# Minibinder edits against Pasteurella multocida HscB

The target was the co-chaperone protein HscB homolog from Pasteurella multocida.

Target sequence: MNPFNIFDLPVDFHVDQATLSARYLALQKSLHPDNFTTHSAQEQRLAMQRSAEVNDALQILKDPILRAETIIAIYTGEQQNIEENSTRDMAFLMQQMQWREQLENIEAQQDSDQLVAFSADIEQTQQALLSELADALSSQQWQQAKVINDKLRFIKKLLLEVERVEEKLLDF

Starting binder: PSFDEQKAELKRALEAGDQAKLDEYGRTLTFRQYYALFRPLLEEFEAEMASGSGGERERAERGYYNLLRLLYLMLLDRER

A model of the two together, with the target as the first chain:
């Protein structure tokens, strides 16, 4: 399934969000169960299946990590084996460990000011990696794009942990 | 358990490649605990791979691989 084709969009890392939202809504209106009340049970099931596919395609295009994976798969025809390509960038893994330790310390000290500063630093790193990813994809450097995208997976998980700590500190 | 006991127990699980036990460690160790264990274990496996022979080297290589894999999984999968 090519989510770009579902929404009649070019295969591109840049996606116009207003266009994506408008086309999503139009597709879901056309697939609404009220349009199929006099149709066969099979046609009703196919419309429901198509609506689920439209939802899945939206989720892929809204997530830059999934979007990049999809672009790479379209152009290379290959699925990445993450275990064989799991990071050999020891420096990045050590940085991830240091960030996780810092976050644990911030949580233990309940230091909201340090949490804000920490979150801003991680978001800045995320934006730099997203820019590098866009450049690698536009230059068709598929292996470099896979490496950058893997780093973004680690960053996304870290930012989810930041959100967990933020919610915990607001309860105090 | 002492740090040395904890390190030895984790080292044996890494060398054995016991996925059920490694998954349990990934769920129960904090990052602070794992960070304290990671560097000494990495150095031990690297030394054993460099100087070991036969089964000792194979065991160290398996331990080294599983050490990095456990870190990777802890960083990516918090519900483990």
């Amino acid at each position: 399934m090519n989510p770009f084709n579902i929404f009649d969009l070019p295969v591109d890392f840049h996606v116009d969000q207003a266009t994506l939202s408008a086309r999503y809504l139009a597709l879901q209106k056309s697939l609404h169960p009220d349009n199929f009340t006099t149709h066969s049970a099979q046609e009703q099931r196919l419309a429901m299946q198509r609506s689920a596919e439209v939802n899945d395609a939206l989720q892929i295009l809204k997530d830059p990590i999934l979007r990049a994976e999809t672009i790479i798969a379209i152009y290379t025809g290959e699925q990445q084996n993450i275990e064989e390509n799991s990071t050999r960038d020891m420096a990045f893994l050590m940085q991830q460990m240091q960030w996780r330790e810092q976050l644990e310390n911030i949580e233990a000290q309940q230091d909201s000011d340090q949490l804000v500063a920490f979150s801003a630093d991680i978001e800045q790193t995320q934006q730099a990696l997203l820019s590098e990813l866009a450049d690698a994809l536009s230059s068709q450097q598929w292996q470099q794009a896979k490496v950058i995208n893997d780093k973004l997976r680690f960053i996304k998980k870290l930012l989810l942990e930041v959100e967990r700590v933020e919610e915990k500190l607001l309860d105090f | 358990p002492s740090f040395d006991e904890q390190k030895a127990e984790l080292k044996r699980a890494l060398e054995a490649g016991d996925q059920a036990k490694l998954d349990e460690y990934g769920r129960t160790l904090t990052f602070r605990q794992y960070y304290a264990l990671f560097r000494p274990l990495l150095e031990e496996f690297e030394a054993e791979m460099a100087s070991g022979s036969g089964g000792e080297r194979e065991r160290a290589e398996r331990g080294y691989y599983n050490l990095l894999r456990l870190l990777y999984l802890m960083l990516l999968d918090r519900e483990r």

All structures were computed, and every outcome came from comparing predictions, with nothing measured.

## Helices 3 and 4 and the surface around target M97

The first design changed the binder's L to M at position 71 and L to R at position 73, both in helix 4. It was predicted to bind better and became the current lead. The starting binder had no reliable placement, but now M71 lay against target L93 and M97, while R73 made no consistent contact. A flexible, nonpolar methionine plausibly suited that patch, though neither edit was tested alone.

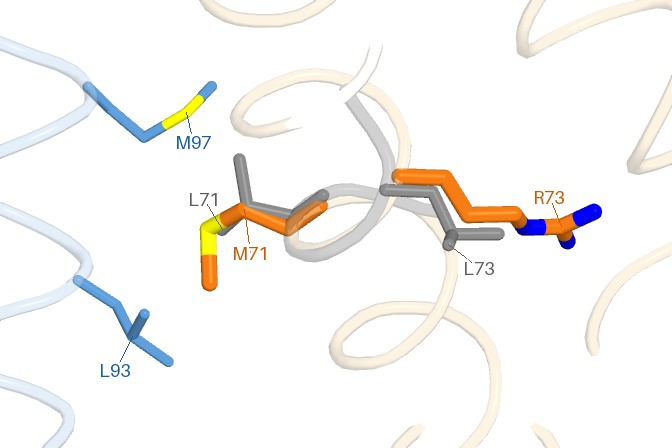
L to M at position 71 and L to R at position 73, with old side chains gray, new ones orange, and target L93 and M97 blue. Throughout, dashed lines are the polar contacts of just the one model drawn; a bond that most other predictions lack is treated as absent in the text.

Following F to R at position 31 in helix 3 and L to Y at position 76 in helix 4, predicted binding was worse than the current lead's. Binder F31 had rested on target R100 and E104, and L76 on target R153 and F154. The new placement was uncertain, leaving the responsible edit unclear.

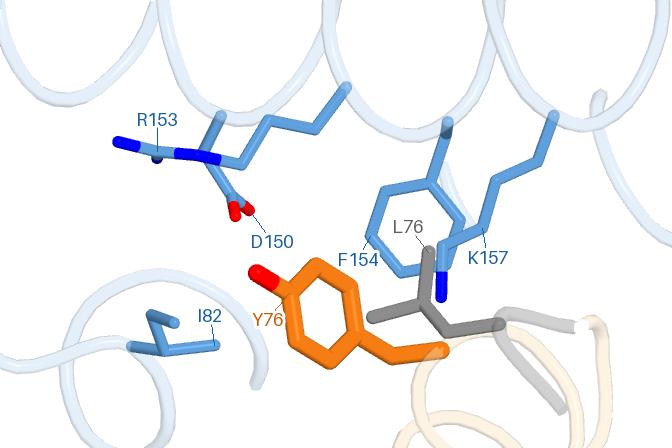
L to Y at position 76, with target I82, R153, F154 and K157.

With only F to N at position 31, the modelled complex was looser than the current lead's, and its geometry was unreliable. A small amide may have been a poor substitute, in this background, for a ring lying along target R100 and E104.

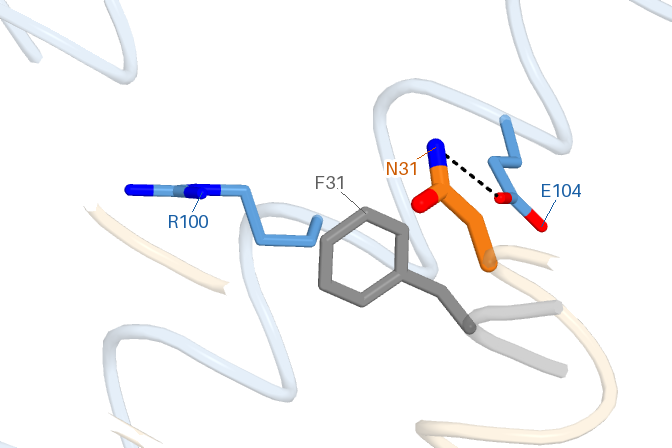
F to N at position 31, with target R100 and E104.

The design with F to Y at position 31 was predicted to bind about as well as the current lead, which stayed in place. Tyrosine kept an aromatic ring that might have served target R100 and E104, but the pose was too uncertain to confirm this.

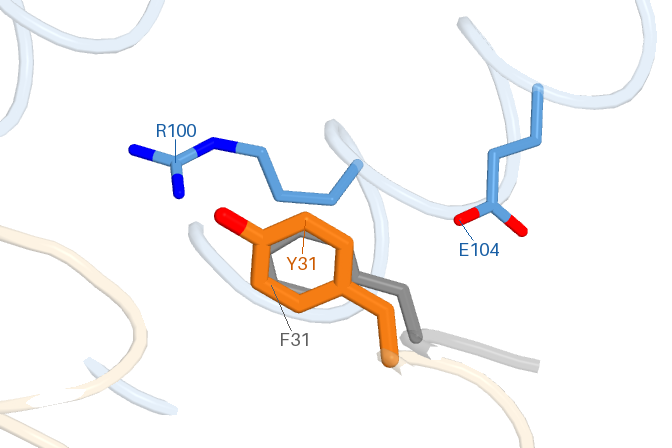
F to Y at position 31, with target R100 and E104.

After M to D at position 71 and L to Q at position 75, binding was expected to weaken. In the current lead, M71 met target L93 and M97, while L75 sat among target Q96, M97, R100 and F154. No dependable pose emerged, but burying a carboxylate and an amide there would probably have been costly, since both must shed water.

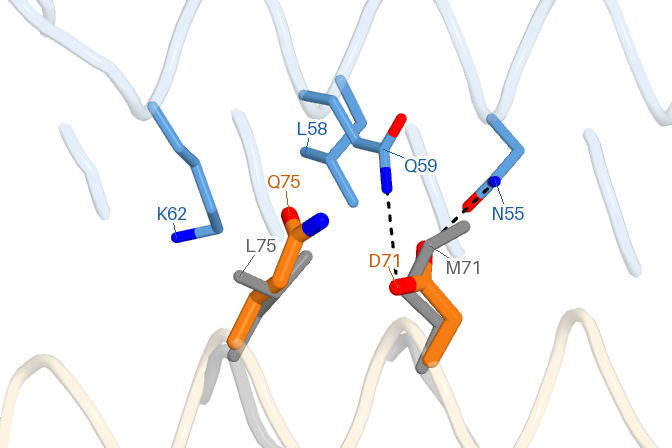
M to D at position 71 and L to Q at position 75, with the old binder overlaid on the new pose beside target N55, L58, Q59 and K62.

The complex bearing Y to M at position 64 and Y to Q at position 72 was computed to be looser. Both binder tyrosines had faced the target from helix 4: Y64 touched target M90, and Y72 covered target S86, T87, L93 and F154 while hydrogen bonding to the T87 backbone. Losing that nonpolar surface may have hurt, although the new contacts could not be established.

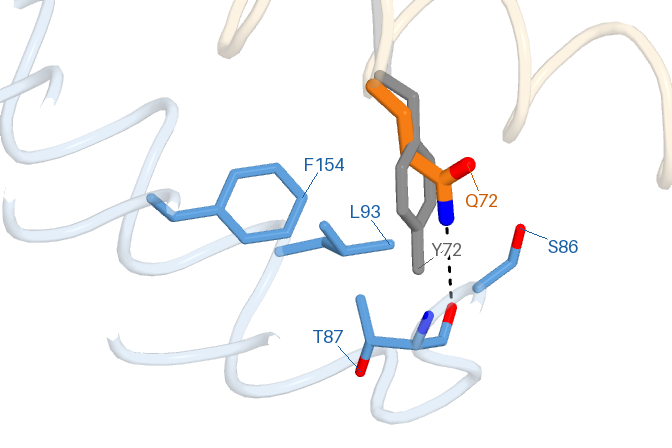
Y to Q at position 72, with target S86, T87, L93 and F154.

A design with L to A at position 75 and L to Q at position 76 bound worse in the prediction and had no trustworthy placement. Both leucines had reached target F154. Shortening one and making the other polar likely removed hydrophobic cover from that ring.

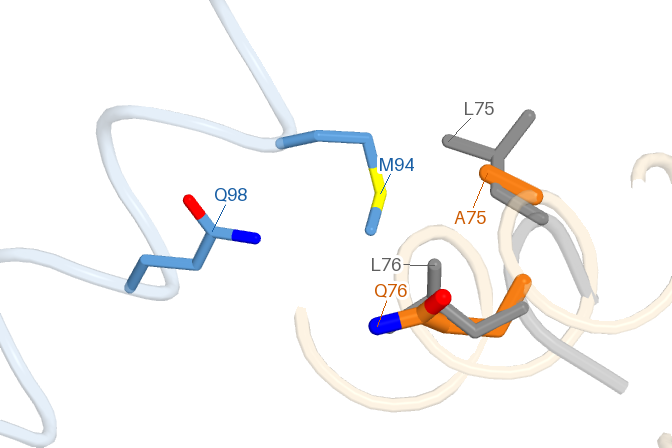
L to A at position 75 and L to Q at position 76, with the old binder overlaid on the new pose beside target M94 and Q98.

Following R to Y at position 32 in helix 3 and R to E at position 78 in the terminal loop, predicted binding fell. Binder R32 had only grazed target E104 and N105, and R78 target K157. Such light contacts, with an uncertain new pose, did not explain the loss. The first design remained the current lead.

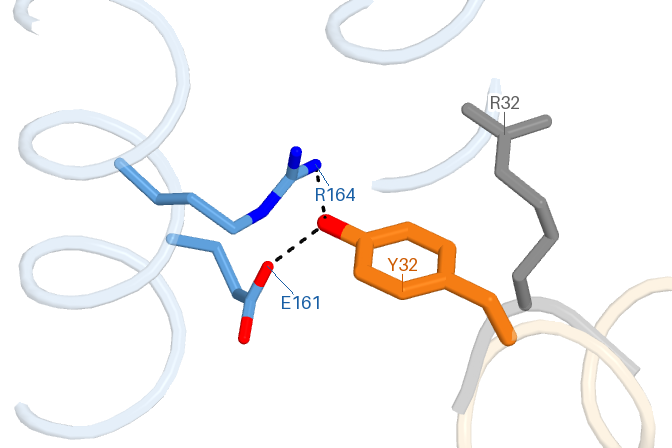
R to Y at position 32, with the old binder overlaid on the new pose beside target E161 and R164.

With Y to A at position 34 in helix 3, the predicted complex was far tighter, and this design became the current lead. Binder Y34 had pressed against target M97, which alanine hardly reached. Its neighbours gained contacts: F31 with target M97, R32 with target E101, and Y35 with target M94. Binder M71 lost target M97, and R69 lost its salt bridge to target E83. The bulky tyrosine had probably kept the rest of helix 3 from settling, so a residue that made a contact could still have been in the way.

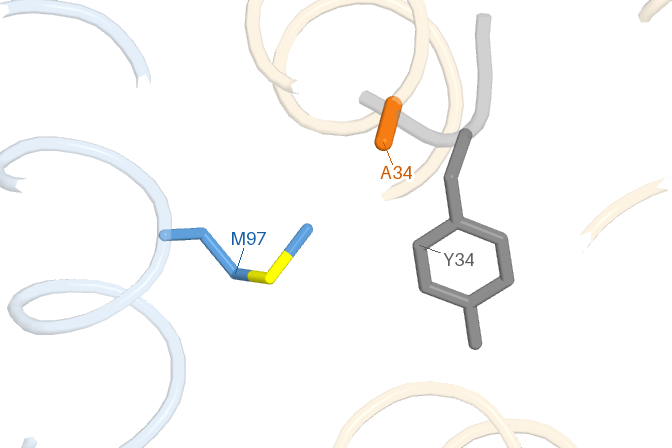
Y to A at position 34, with target M97.

## The flanks at target F154, M90 and E104

The design with R to K at position 32 and L to F at position 76 was predicted to bind slightly worse and was dropped. Lysine kept the contacts with target E101 and E104 but lost the hydrogen bond to target N105. Phenylalanine reached target I82 and R153 as well as F154. Elsewhere, binder R69 and M71 regained target E83 and M97, but F38 and M71 lost target M94, and L68 lost target L93. The wider reach at one edge thus came with losses in the middle.

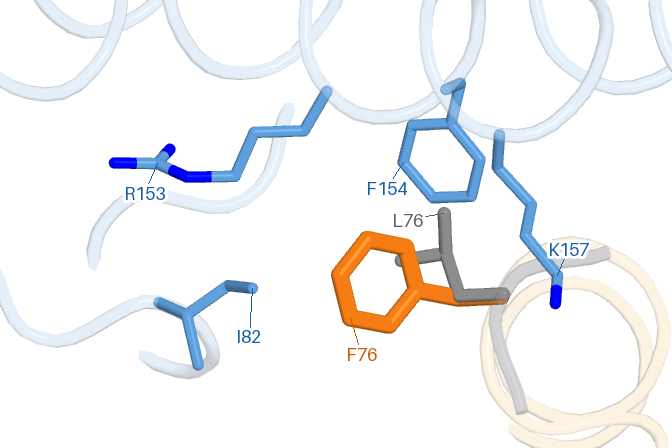
L to F at position 76, with target I82, R153, F154 and K157.

After L to R at position 68 and Y to I at position 72, both in helix 4, modelled binding improved, and this design became the current lead. Arginine kept leucine's contacts with target M90 and L93, although its charge lay near the similarly charged target R88. Isoleucine held target L93 and F154 but gave up the S86 contact and the T87 backbone hydrogen bond. Binder M71 replaced M74 against target M97. A smaller residue at 72 may have let the helix seat better, but the two edits were not separated.

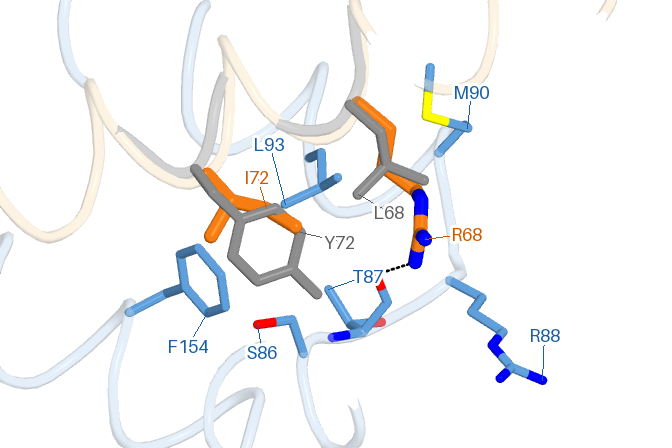
L to R at position 68 and Y to I at position 72, with target S86, T87, R88, M90, L93 and F154.

The complex with R to N at position 32 and R to M at position 68 was predicted to be about as tight as the current lead's, and neither edit was kept. Asparagine preserved the contacts with target E101, E104 and N105 and added a hydrogen bond to E104. Methionine removed the charge beside target R88 and lay against target T87, R88 and M90. Even with a new salt bridge from binder E79 to target K157, these changes brought no clear advantage.

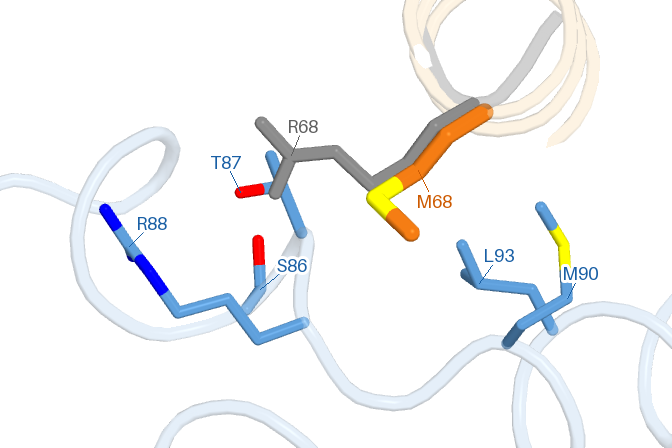
R to M at position 68, with target T87, R88, M90 and L93.

## Along the target helix from M90 to E104

The design with Y to V at position 35 in helix 3 and L to M at position 75 was expected to bind about equally, so the current lead stood. Valine retained target M97 and E101 but lost M94 and Q98. Methionine kept leucine's nonpolar partners and reached target L93, while the backbone hydrogen bond to target R100 disappeared. Gains and losses may have cancelled.

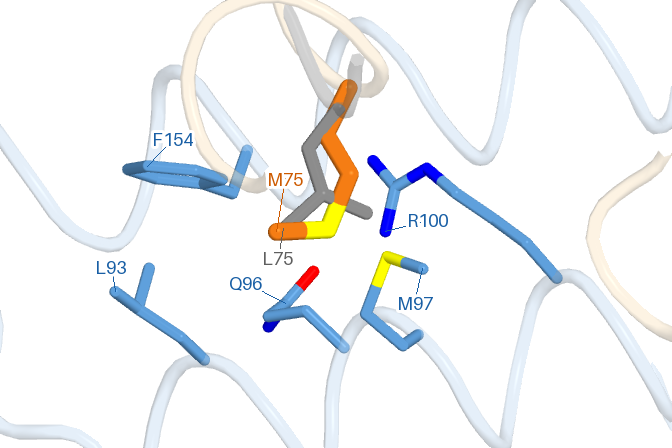
L to M at position 75, with target L93, Q96, M97, R100 and F154.

Following L to V at position 42, farther along helix 3, predicted binding was much the same, and leucine stayed. Both side chains touched target M90 and M94, suggesting that the shorter hydrophobic group was sufficient.

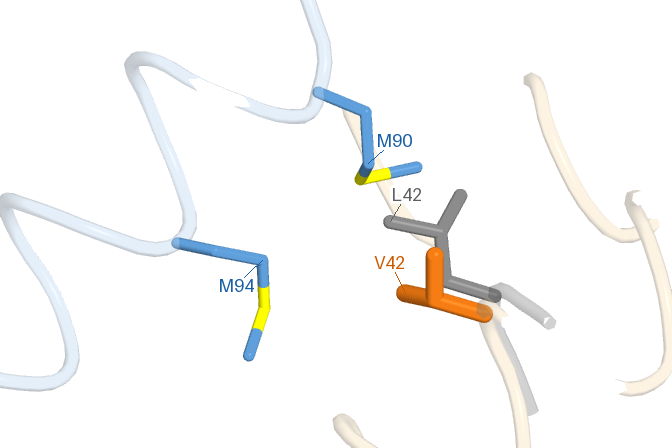
L to V at position 42, with target M90 and M94.

With T to S at position 30 and I to F at position 72, the computed complex was comparable in strength, and the current lead was retained. Either residue at 30, in a binder loop, only brushed target E104. Phenylalanine kept target F154 and exchanged target L93 for I82 and S86, apparently another workable way to cover this surface.

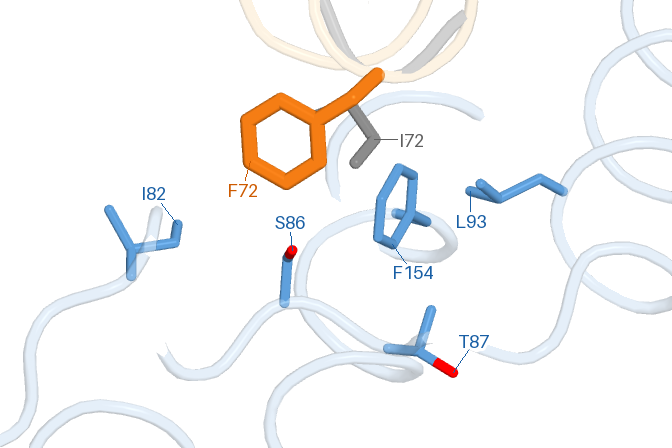
I to F at position 72, with target I82, S86, L93 and F154.

The design with Y to S at position 35 was predicted to match the current lead and was not carried forward. Tyrosine had spanned target M94, M97, Q98 and E101, whereas serine simply hydrogen bonded to E101. Binder R80 also gained salt bridges to target E104 and E161. Either the polar contacts compensated, or the ring mattered less than its footprint suggested.

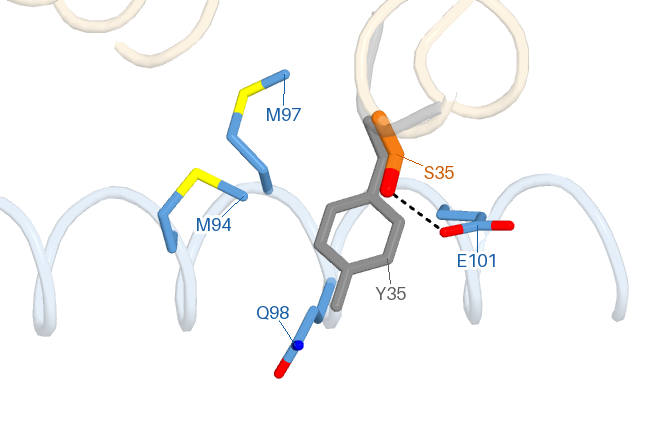
Y to S at position 35, with target M94, M97, Q98 and E101.

After F to S at position 31 and L to F at position 75, predicted binding was far worse. Serine hydrogen bonded to target E104 but lost the ring's packing against target M97, R100 and E104. Binder F75 kept leucine's partners and added target L93. Helix 3 appeared to shift, with R32 losing its contacts to target E101 and E104, and Y35 leaving target M94 for R100 and E104. Lost bulk at 31, added bulk at 75, or both could have been responsible.

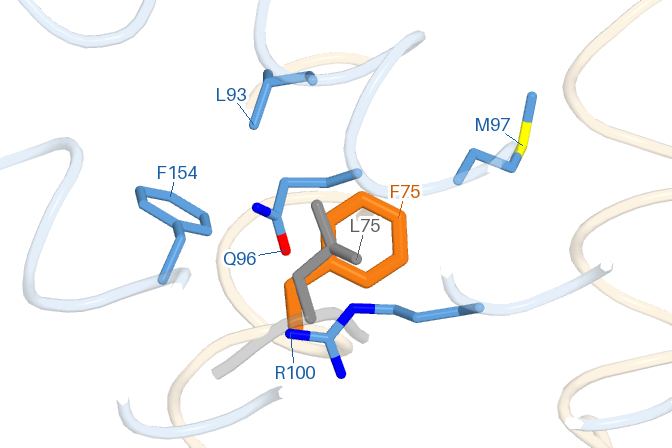
L to F at position 75, with target L93, Q96, M97, R100 and F154.

The complex bearing F to N at position 31 and R to A at position 68 was modelled as about equally tight, leaving the current lead unchanged. Asparagine lost target M97 but held R100 and E104, and binder R32 gained a salt bridge to target E104. Alanine touched target T87 in place of M90 and L93, and removed the charge near target R88. The same asparagine had hurt earlier, so its effect seemed to depend on the surrounding sequence.

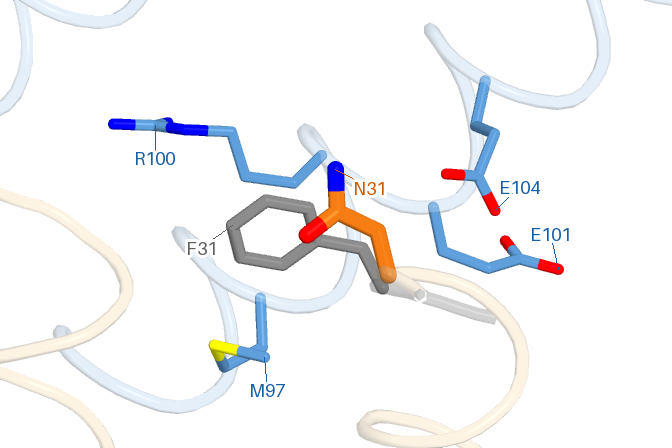
F to N at position 31, with target M97, R100, E101 and E104.

## The whole interface

The best design overall was the eleventh, predicted to bind far better than the start and with a confidently modelled interface. It carried A34, R68, M71, I72 and R73.

Final binder: PSFDEQKAELKRALEAGDQAKLDEYGRTLTFRQAYALFRPLLEEFEAEMASGSGGERERAERGYYNLRRLMIRMLLDRER

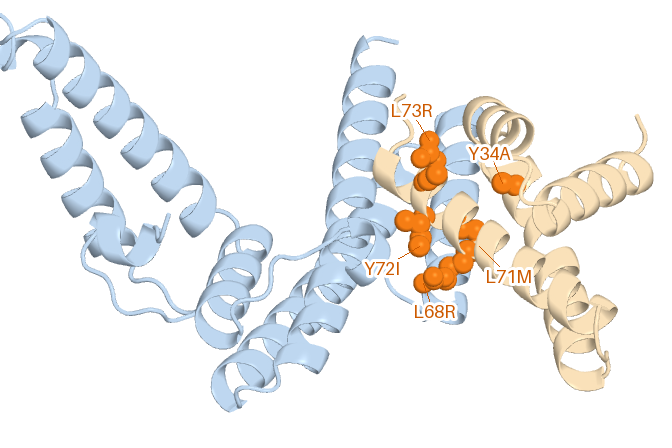
The final complex, with the target pale blue, the binder pale orange, and side chains that differ from the start as orange spheres.

The predictions favored a nonpolar face over target M90, L93, M94, M97 and F154. Binder M71, I72, L75 and L76 supplied it from helix 4, helped by Y64 and R68, and by F38 and L42 from helix 3. The clearest single preference was alanine over tyrosine at position 34, probably because it made room near target M97.

At the polar edge, the predictions favored a residue at 31 that could lie along target R100 and E104, most dependably phenylalanine, and arginine or asparagine at 32 to hydrogen bond with target N105. At the other edge, binder R69 paired with target E83, though that position was never edited. Positions 35, 42 and 68 accepted smaller side chains, and position 72 accepted isoleucine or an aromatic ring.

The predictions argued against bulk at 34, polar or charged replacements at 71, 72, 75 and 76, and serine at 31 combined with phenylalanine at 75. Apart from position 34, those warnings came from paired edits, so they applied more firmly to the combinations than to any one residue.